Substitutions in a minibinder against Pneumocystis phosphoglycerate mutase

The starting design is a helical minibinder of 83 residues, modelled with its second and fourth helices against phosphoglycerate mutase from Pneumocystis. Nothing here comes from experiment: the structures and the effects on binding are all computational predictions.

Target sequence: MRVILIRHGETDFNKNHRLQGSLDIPLNEKGKEQSLKLLKRLSTLEIDKIFCSNLIRARDTIEPFLKSKGNITCEYYEELQENCLGKLNGLTWEEINLKLKEENKTLDDYGENKKKFISRIMKFWKKKIIPIRNEISTLIVITHGGYIVTLVSHLVKLGFLDIPEGIKINGPPKNCSMSVIDIRDELLYDLLSYSDDIHLSS

Starting design: MDFSEEELKEIDEAVEEVKELLGDSGIDEKYIREAVELVYLFMIANDLEELNPELIKRLIMENPDIKEFKREMMILALKGELN

Here is the predicted structure of the unmutated complex.
């Protein structure tokens, strides 16, 4: 089964370097354009099923494609949301660093700590994605930047996934990009691409 | 990925427990530490609260190296049999 991980299109919080977390921030105008370019690329693929974060920026990223196809099953999950940042939601990285210093705290003191975020991601992979690997050929997963980089990194650390030569994982993938995992069996995956945004180049 | 100071303390304590359980088995301390670190990562991924030194000792005794240990951990995790 091929799993195509897609980060939602751009929002104004992305543009202004503000952390979004569980805030329901909509796509900006560029994000809407990205979703239409994504539609063109996805229309060249045979897609069996879509899992989507229930946050509006994720839903609106895939909505043009769903309207064009009419009959593709799309399931919405809270479990596909970005890391919950609690009181840090809406702050810039600069404002966050100042607040953490002033309060003598870390990111783990706010919202969903790193361990809980990892556990939520890996549980969804094990309980929702892996069980359908022999039922369908192509799964789309619309989610968030922190989610994708955390999933891929932990699949590597646990030994399920190797990073091929020529692919670098430097952080969250680009908005509206595609990162592709090929599940050959329950123990063996291949990373075919990371942060592939070729469809965004007009 | 680097472990935090708190995580390293947990790992160090578990390494000492597993070493004690293994006794004079002649098993490489590098392998013991790699095994404990790997189990710690699998526990986080599976929302488990505690390292189980008896499980780690048993898996070390049953598997000749870290490669086979990792493969067994991956199988147990998929079956939900880590606890």
């Amino acid at each position: 089964m091929r799993v195509i991980l897609i980060r939602h299109g751009e929002t104004d919080f992305n543009k202004n370097h503000r952390l979004q977390g569980s805030l329901d921030i909509p796509l900006n105008e560029k994000g809407k354009e990205q979703s239409l370019k994504l539609l063109k690329r996805l229309s060249t693929l045979e897609i069996d099923k879509i899992f989507c974060s229930n946050l509006i920026r994720a839903r609106d990223t895939i909505e043009p494609f769903l309207k064009s196809k009419g009959n593709i099953t799309c399931e919405y999950y809270e479990e596909l949301q970005e890391n919950c940042l609690g009181k840090l939601n809406g702050l810039t990285w600069e404002e966050i660093n100042l607040k953490l210093k002033e309060e003598n705290k870390t990111l783990d003191d706010y919202g969903e700590n790193k361990k809980k975020f990892i556990s939520r991601i890996m549980k969804f992979w094990k309980k929702k994605i892996i069980p359908i690997r022999n039922e369908i050929s192509t799964l789309i997963v619309i989610t968030h930047g922190g989610y994708i980089v955390t999933l891929v990194s932990h699949l590597v650390k646990l030994g399920f996934l190797d990073i091929p030569e020529g692919i670098k994982i430097n952080g969250p993938p680009k908005n509206c990009s595609m990162s592709v995992i090929d599940i050959r069996d329950e123990l063996l995956y291949d990373l075919l691409s990371y942060s592939d945004d070729i469809h965004l180049s007009s | 990925m680097d472990f935090s100071e708190e995580e390293l303390k947990e790992i160090d304590e578990a390494v000492e427990e597993v070493k004690e359980l293994l006794g004079d088995s002649g098993i490489d301390e590098k392998y013991i530490r790699e095994a404990v670190e790997l189990v710690y990562l699998f526990m986080i991924a599976n929302d488990l609260e505690e390292l189980n030194p008896e499980l780690i000792k048993r898996l070390i005794m049953e598997n000749p190296d870290i490669k086979e240990f990792k493969r067994e951990m991956m199988i147990l995790a998929l079956k939900g049999e880590l606890n």

On the binder's helix 2, F42 rests against target L158 and A45 against target M122, while I44 lies on target K115 and I118 and makes a backbone hydrogen bond to target S119. In the following loop, binder D47 also touches S119. On helix 4, K70 meets target G159, M74 covers target G159 and F160, L78 reaches target F160, E186 and L187, and the backbone of A77 hydrogen-bonds to target K126. Binder M1 leans on target K114 and K157.

Every substitution is made in the binder. Each design is built from and compared with the reference, meaning the best design so far.

1. Consider M74→T, which changes the helix 4 methionine covering target G159 and F160. Does it raise, lower, or preserve binding? Result: It lowers predicted binding sharply, and no reliable binding pose emerges. Threonine is short, polar and branched near the backbone, so it probably cannot replace a long, flexible side chain on this nonpolar patch.

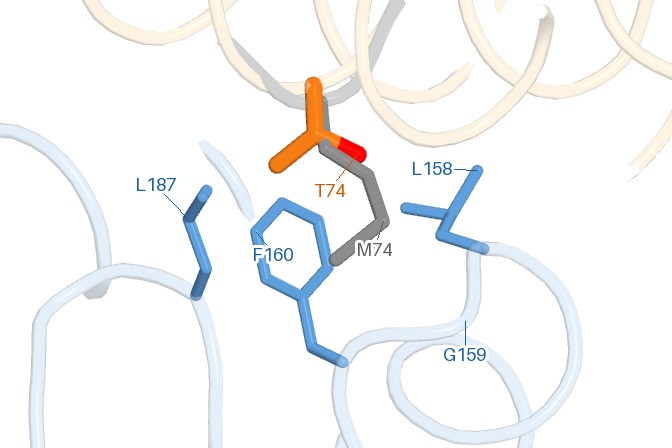
M74→T laid onto the reference pose, with the old side chain in gray, the new one in orange, and target L158, G159, F160 and L187 in blue. These views use one predicted model apiece and draw its polar contacts as dashes; a bond that most other predictions lack is treated as absent in the text.

2. Binder I75, on helix 4, only grazes target L187. Is I75→A harmful or helpful? Result: Harmful, according to the prediction, and the binder's placement becomes uncertain. So light a contact hardly explains the loss, though isoleucine's bulk may also support the binder's own fold.

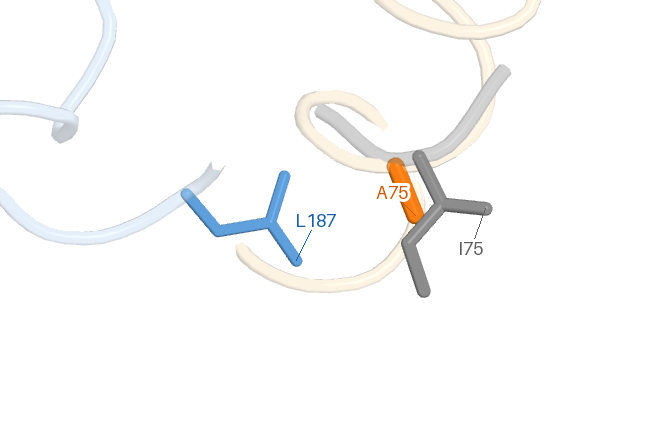
I75→A beside target L187.

3. Binder K70, also on helix 4, lies against target G159. Is K70→D bad news for binding? Result: Yes, predicted binding suffers badly, and the complex has no dependable arrangement. Aspartate reverses the charge and removes lysine's long hydrocarbon stem, and either change could matter beside this target loop.

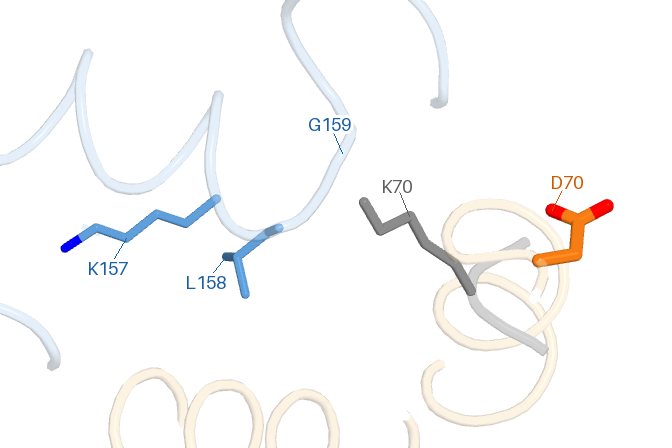
K70→D laid onto the reference pose, with target K157, L158 and G159.

4. Binder A45, on helix 2, touches target M122. Does the A45→L design bind less well than the reference? Result: Yes, far less well in the model, with no convincing pose. The helix probably approaches the target so closely here that a methyl group fits and leucine does not.

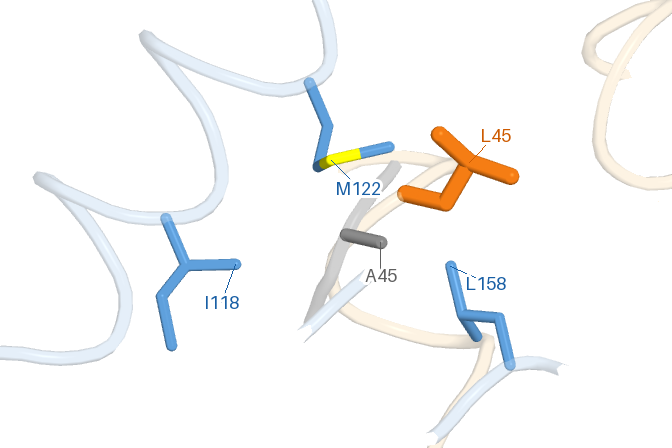
A45→L with target I118, M122 and L158.

5. On helix 2, I44 contacts target K115, I118 and S119, and A45 meets target M122. Are I44→L and A45→E together expected to increase affinity? Result: No; a large decrease is expected, and the docking is unresolved. Glutamate may push a charge into a tight nonpolar site, and leucine may fit differently from isoleucine, but their effects cannot be separated.

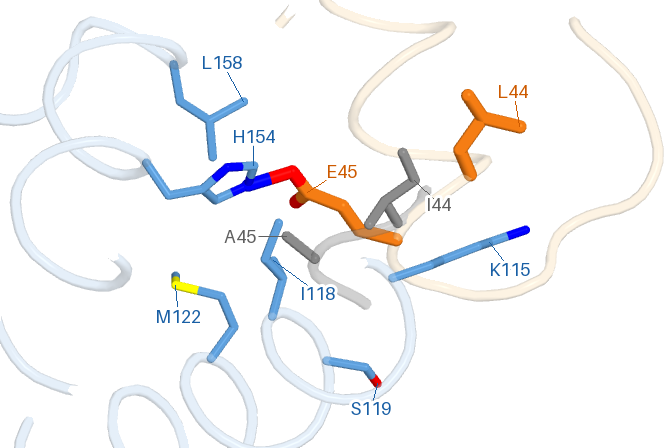
I44→L and A45→E with target K115, I118, S119, M122, H154 and L158.

6. Binder loop residue D47 touches target S119, and M74 on helix 4 covers target G159 and F160. With D47→S and M74→V, does the design retain, exceed, or fall short of the reference's binding? Result: It is predicted to fall far short, without a trustworthy pose. Valine is short and branched like the threonine in design 1, which casts suspicion on position 74, although the serine could contribute.

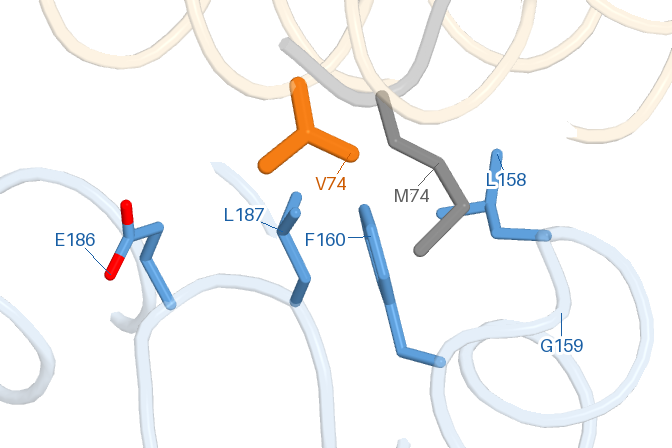
M74→V with target L158, G159, F160, E186 and L187.

7. Consider V39→S, at a helix 2 position with no consistent target contact. Does it raise, lower, or preserve binding? Result: It raises predicted binding, and S39 is carried forward in the new reference. Serine makes no lasting contact either, so the contacts do not explain the gain. An indirect effect on how the helix sits is possible.

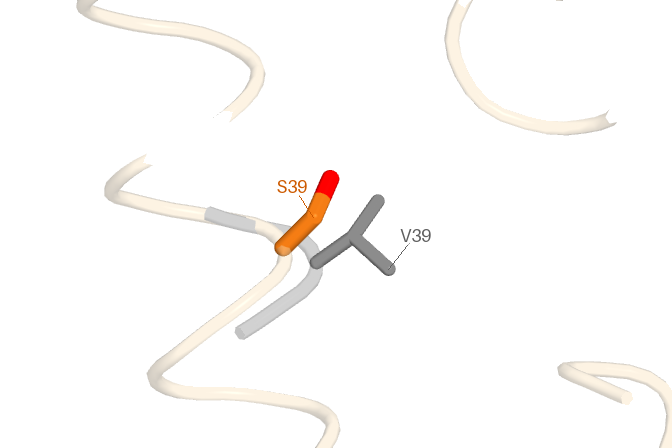
V39→S, with no target residue close enough to be drawn.

8. Next door on helix 2, L38 just brushes target K157. Is L38→F harmful or helpful? Result: Harmful, apparently, as computed binding drops. The ring settles on target L158 and F160, binder L41 gains packing and a backbone hydrogen bond with target H154, and binder N46 bonds to target K126. Helix 4 loses ground, however: M74 leaves target G159, L78 leaves target F160, and A77 loses its bond to target K126. With these neighbours, the ring seems to favor one helix at the other's expense.

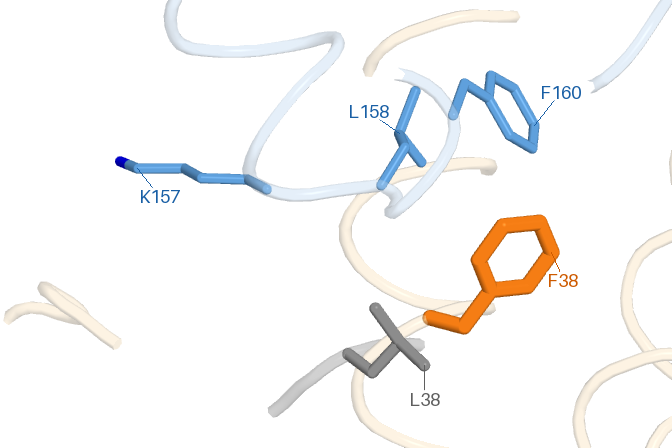
L38→F with target K157, L158 and F160.

9. Binder D47 sits in the loop after helix 2, against target S119. Is D47→L bad news for binding? Result: Yes, modelled binding suffers greatly, and no clear pose remains. A bulky hydrophobic side chain may suit neither the shape of this loop nor the small polar serine opposite.

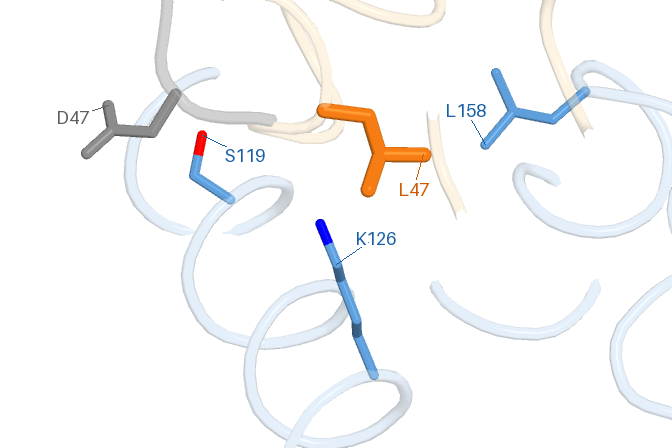
D47→L laid onto the reference pose, with target S119, K126 and L158.

10. In the current reference, K70 on helix 4 only skims target K157, L158 and G159. Does the K70→I design bind less well? Result: Yes, it is predicted to bind much less well, and it cannot be placed with confidence. Such faint contacts explain little. Since aspartate also fares poorly, lysine's positive charge or flexible length may be what counts.

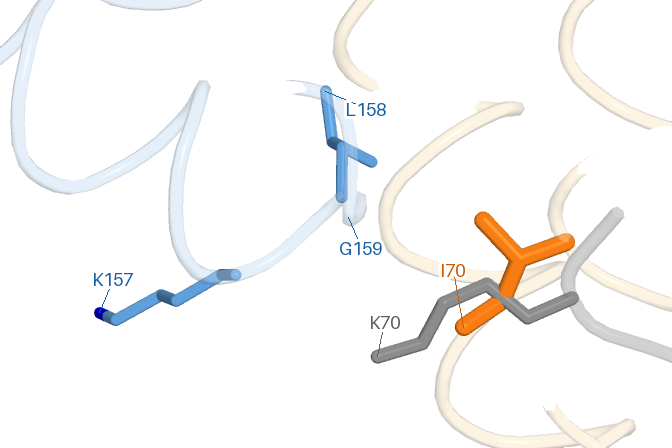
K70→I with target K157, L158 and G159.

11. Binder E7, on helix 1, lightly touches target K114 and K115. Is E7→F expected to increase affinity? Result: No; a decrease is expected. Phenylalanine does lie against target K115, but that contact probably fails to repay the lost attraction between a carboxylate and the nearby lysines.

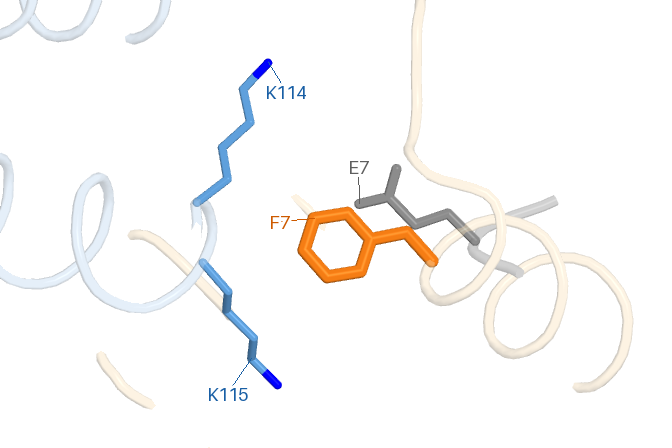
E7→F with target K114 and K115.

12. On helix 2, F42 rests against target L158. Does F42→I retain, exceed, or fall short of the reference's binding? Result: It falls far short in the prediction, and the binder finds no settled position. Isoleucine is still hydrophobic, so the trouble is more likely its branched shape or shorter reach.

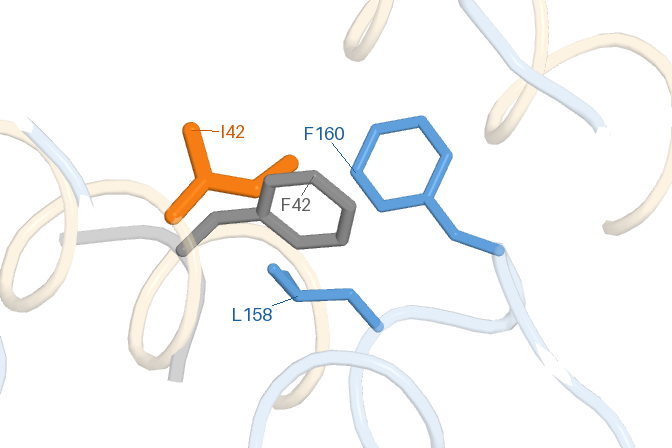
F42→I with target L158 and F160.

13. Consider F42→H, at that same contact with target L158. Does it raise, lower, or preserve binding? Result: It raises computed binding, and H42 joins S39 in the reference. Histidine keeps the contact with target L158. It plausibly preserves the fit of a flat ring while being smaller and able to form hydrogen bonds.

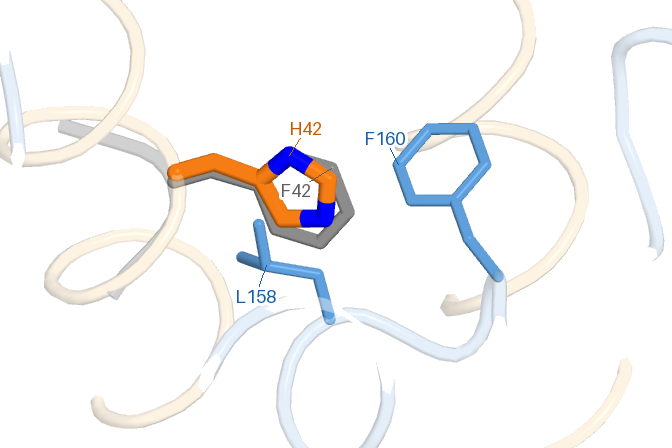
F42→H with target L158 and F160.

14. In this reference, L38 on helix 2 sits against target L158. Is L38→F harmful or helpful here? Result: Helpful, by prediction, and F38 is carried forward. Its ring covers target L158 and G159, and binder H42 gains contact with target F160, although binder I44 loses its backbone hydrogen bond to target S119. Only position 42 distinguishes this design from design 8. Positions 38 and 42 lie about a helical turn apart, so the smaller histidine may leave room for a ring that phenylalanine would crowd.

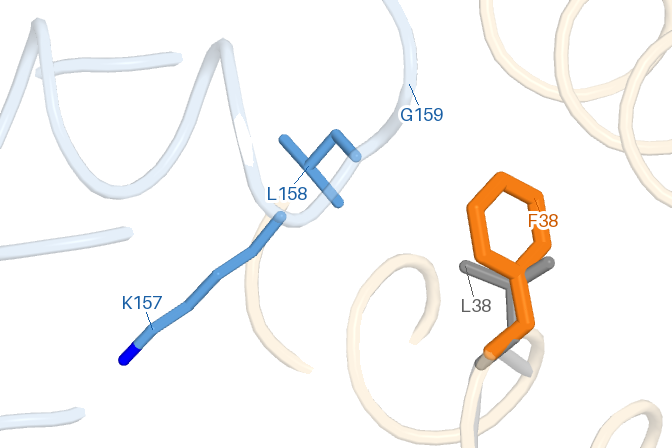
L38→F with target K157, L158 and G159.

15. Binder H42 now nestles against target L158 and F160 and hydrogen-bonds to the backbone of L158. Is H42→L bad news for binding? Result: Yes, predicted binding suffers severely, and the pose becomes unreliable. Leucine offers neither a ring nor a side-chain hydrogen bond. Together with the isoleucine result, this suggests that hydrophobicity alone is not enough here.

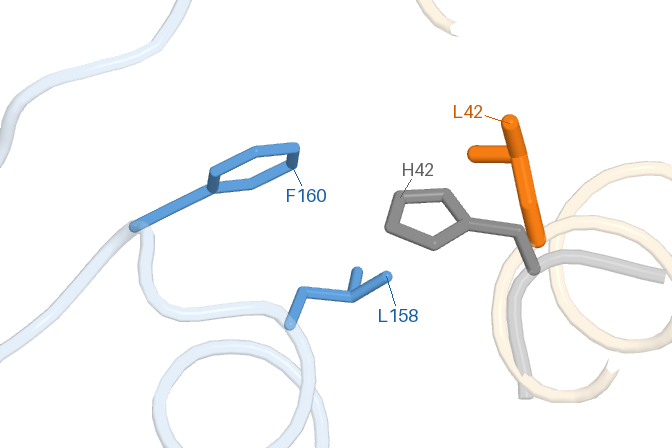
H42→L with target L158 and F160.

16. On helix 4, A77 hydrogen-bonds through its backbone to target K126. Does the A77→Q design bind less well than the reference? Result: Yes, far less well as modelled, with no well-defined complex. Glutamine has the same backbone atoms, so its longer side chain probably obstructs the close approach that the bond needs.

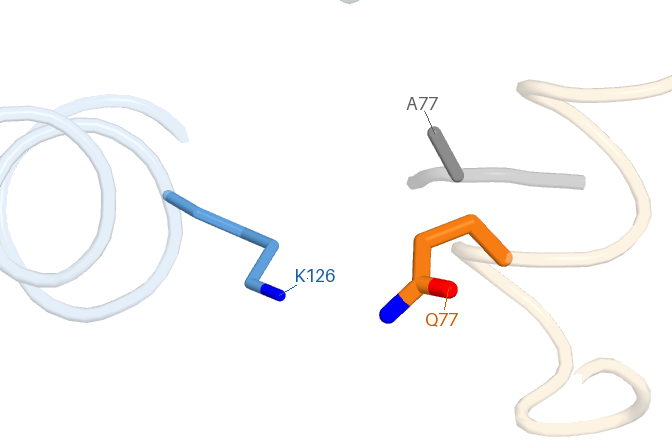
A77→Q beside target K126.

17. Binder D47 touches target S119 from its loop, and A77 holds target K126 through the backbone of helix 4. Are D47→G and A77→G together expected to increase affinity? Result: Yes, an increase is expected, and both enter the reference. G47 only grazes target S119, while G77 keeps the bond to target K126. Binder R71 gains a contact with target L187 as binder L78 loses its own. Removing side chains may let the helices settle differently, but neither substitution can be credited alone.

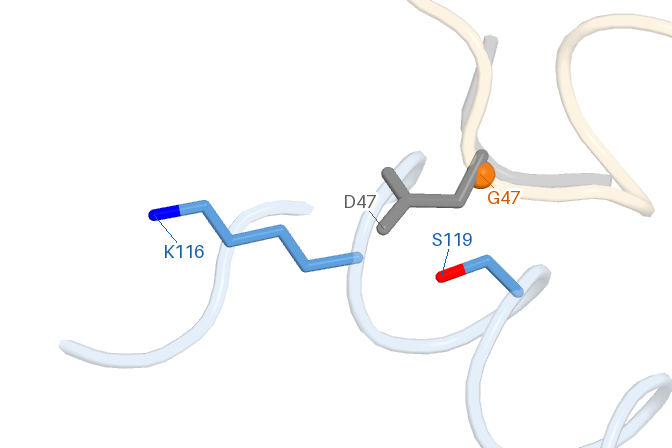
D47→G with target K116 and S119.

Design 17 is the best overall, carrying L38→F, V39→S, F42→H, D47→G and A77→G. It is predicted to bind far better than the starting design, and its interface is modelled with confidence.

Final design: MDFSEEELKEIDEAVEEVKELLGDSGIDEKYIREAVEFSYLHMIANGLEELNPELIKRLIMENPDIKEFKREMMILGLKGELN

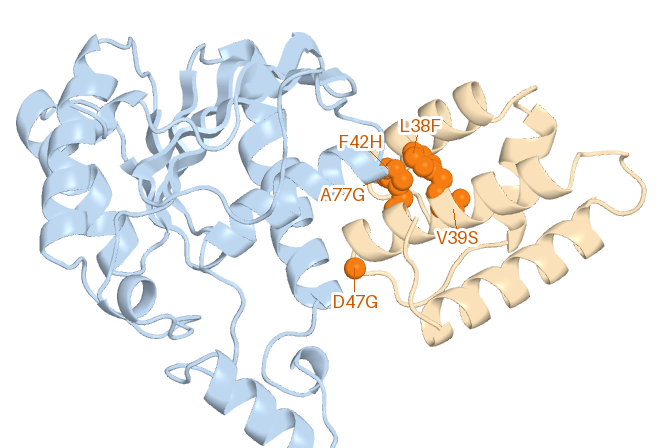
The whole final complex, with the target in pale blue, the binder in pale orange, and side chains that differ from the start as orange spheres.

What, then, does this target want from a binder? The predictions favor covering target L158, G159 and F160 from both helices. On helix 2, they favor a ring at 42, histidine above phenylalanine, with a hydrogen bond to the target backbone in the final model. Phenylalanine at 38 is favored alongside H42, but not alongside F42. On helix 4, they favor the long, flexible M74 and the hydrophobic bulk of I75, both of which join R71 against target L187, while L78 lies on target F160 and E186.

Around that patch, the predictions favor small side chains: alanine at binder position 45, facing target M122, and glycines at 47 and 77, which are tested only as a pair. Serine is preferred to valine at 39 for reasons the contacts do not reveal. The target's lysines take polar partners in the final model. Target K115, flanked by binder E7 and I44, forms a salt bridge with binder E10 and a hydrogen bond with binder Y40, while target K126 bonds to binder N46 and the G77 backbone.

In the binder, the predictions argue against isoleucine or leucine at 42, short branched residues at 74, alanine at 75, and added bulk at 45, 47 or 77. They also favor keeping E7 and K70 over the replacements tried, even though their contacts can look slight.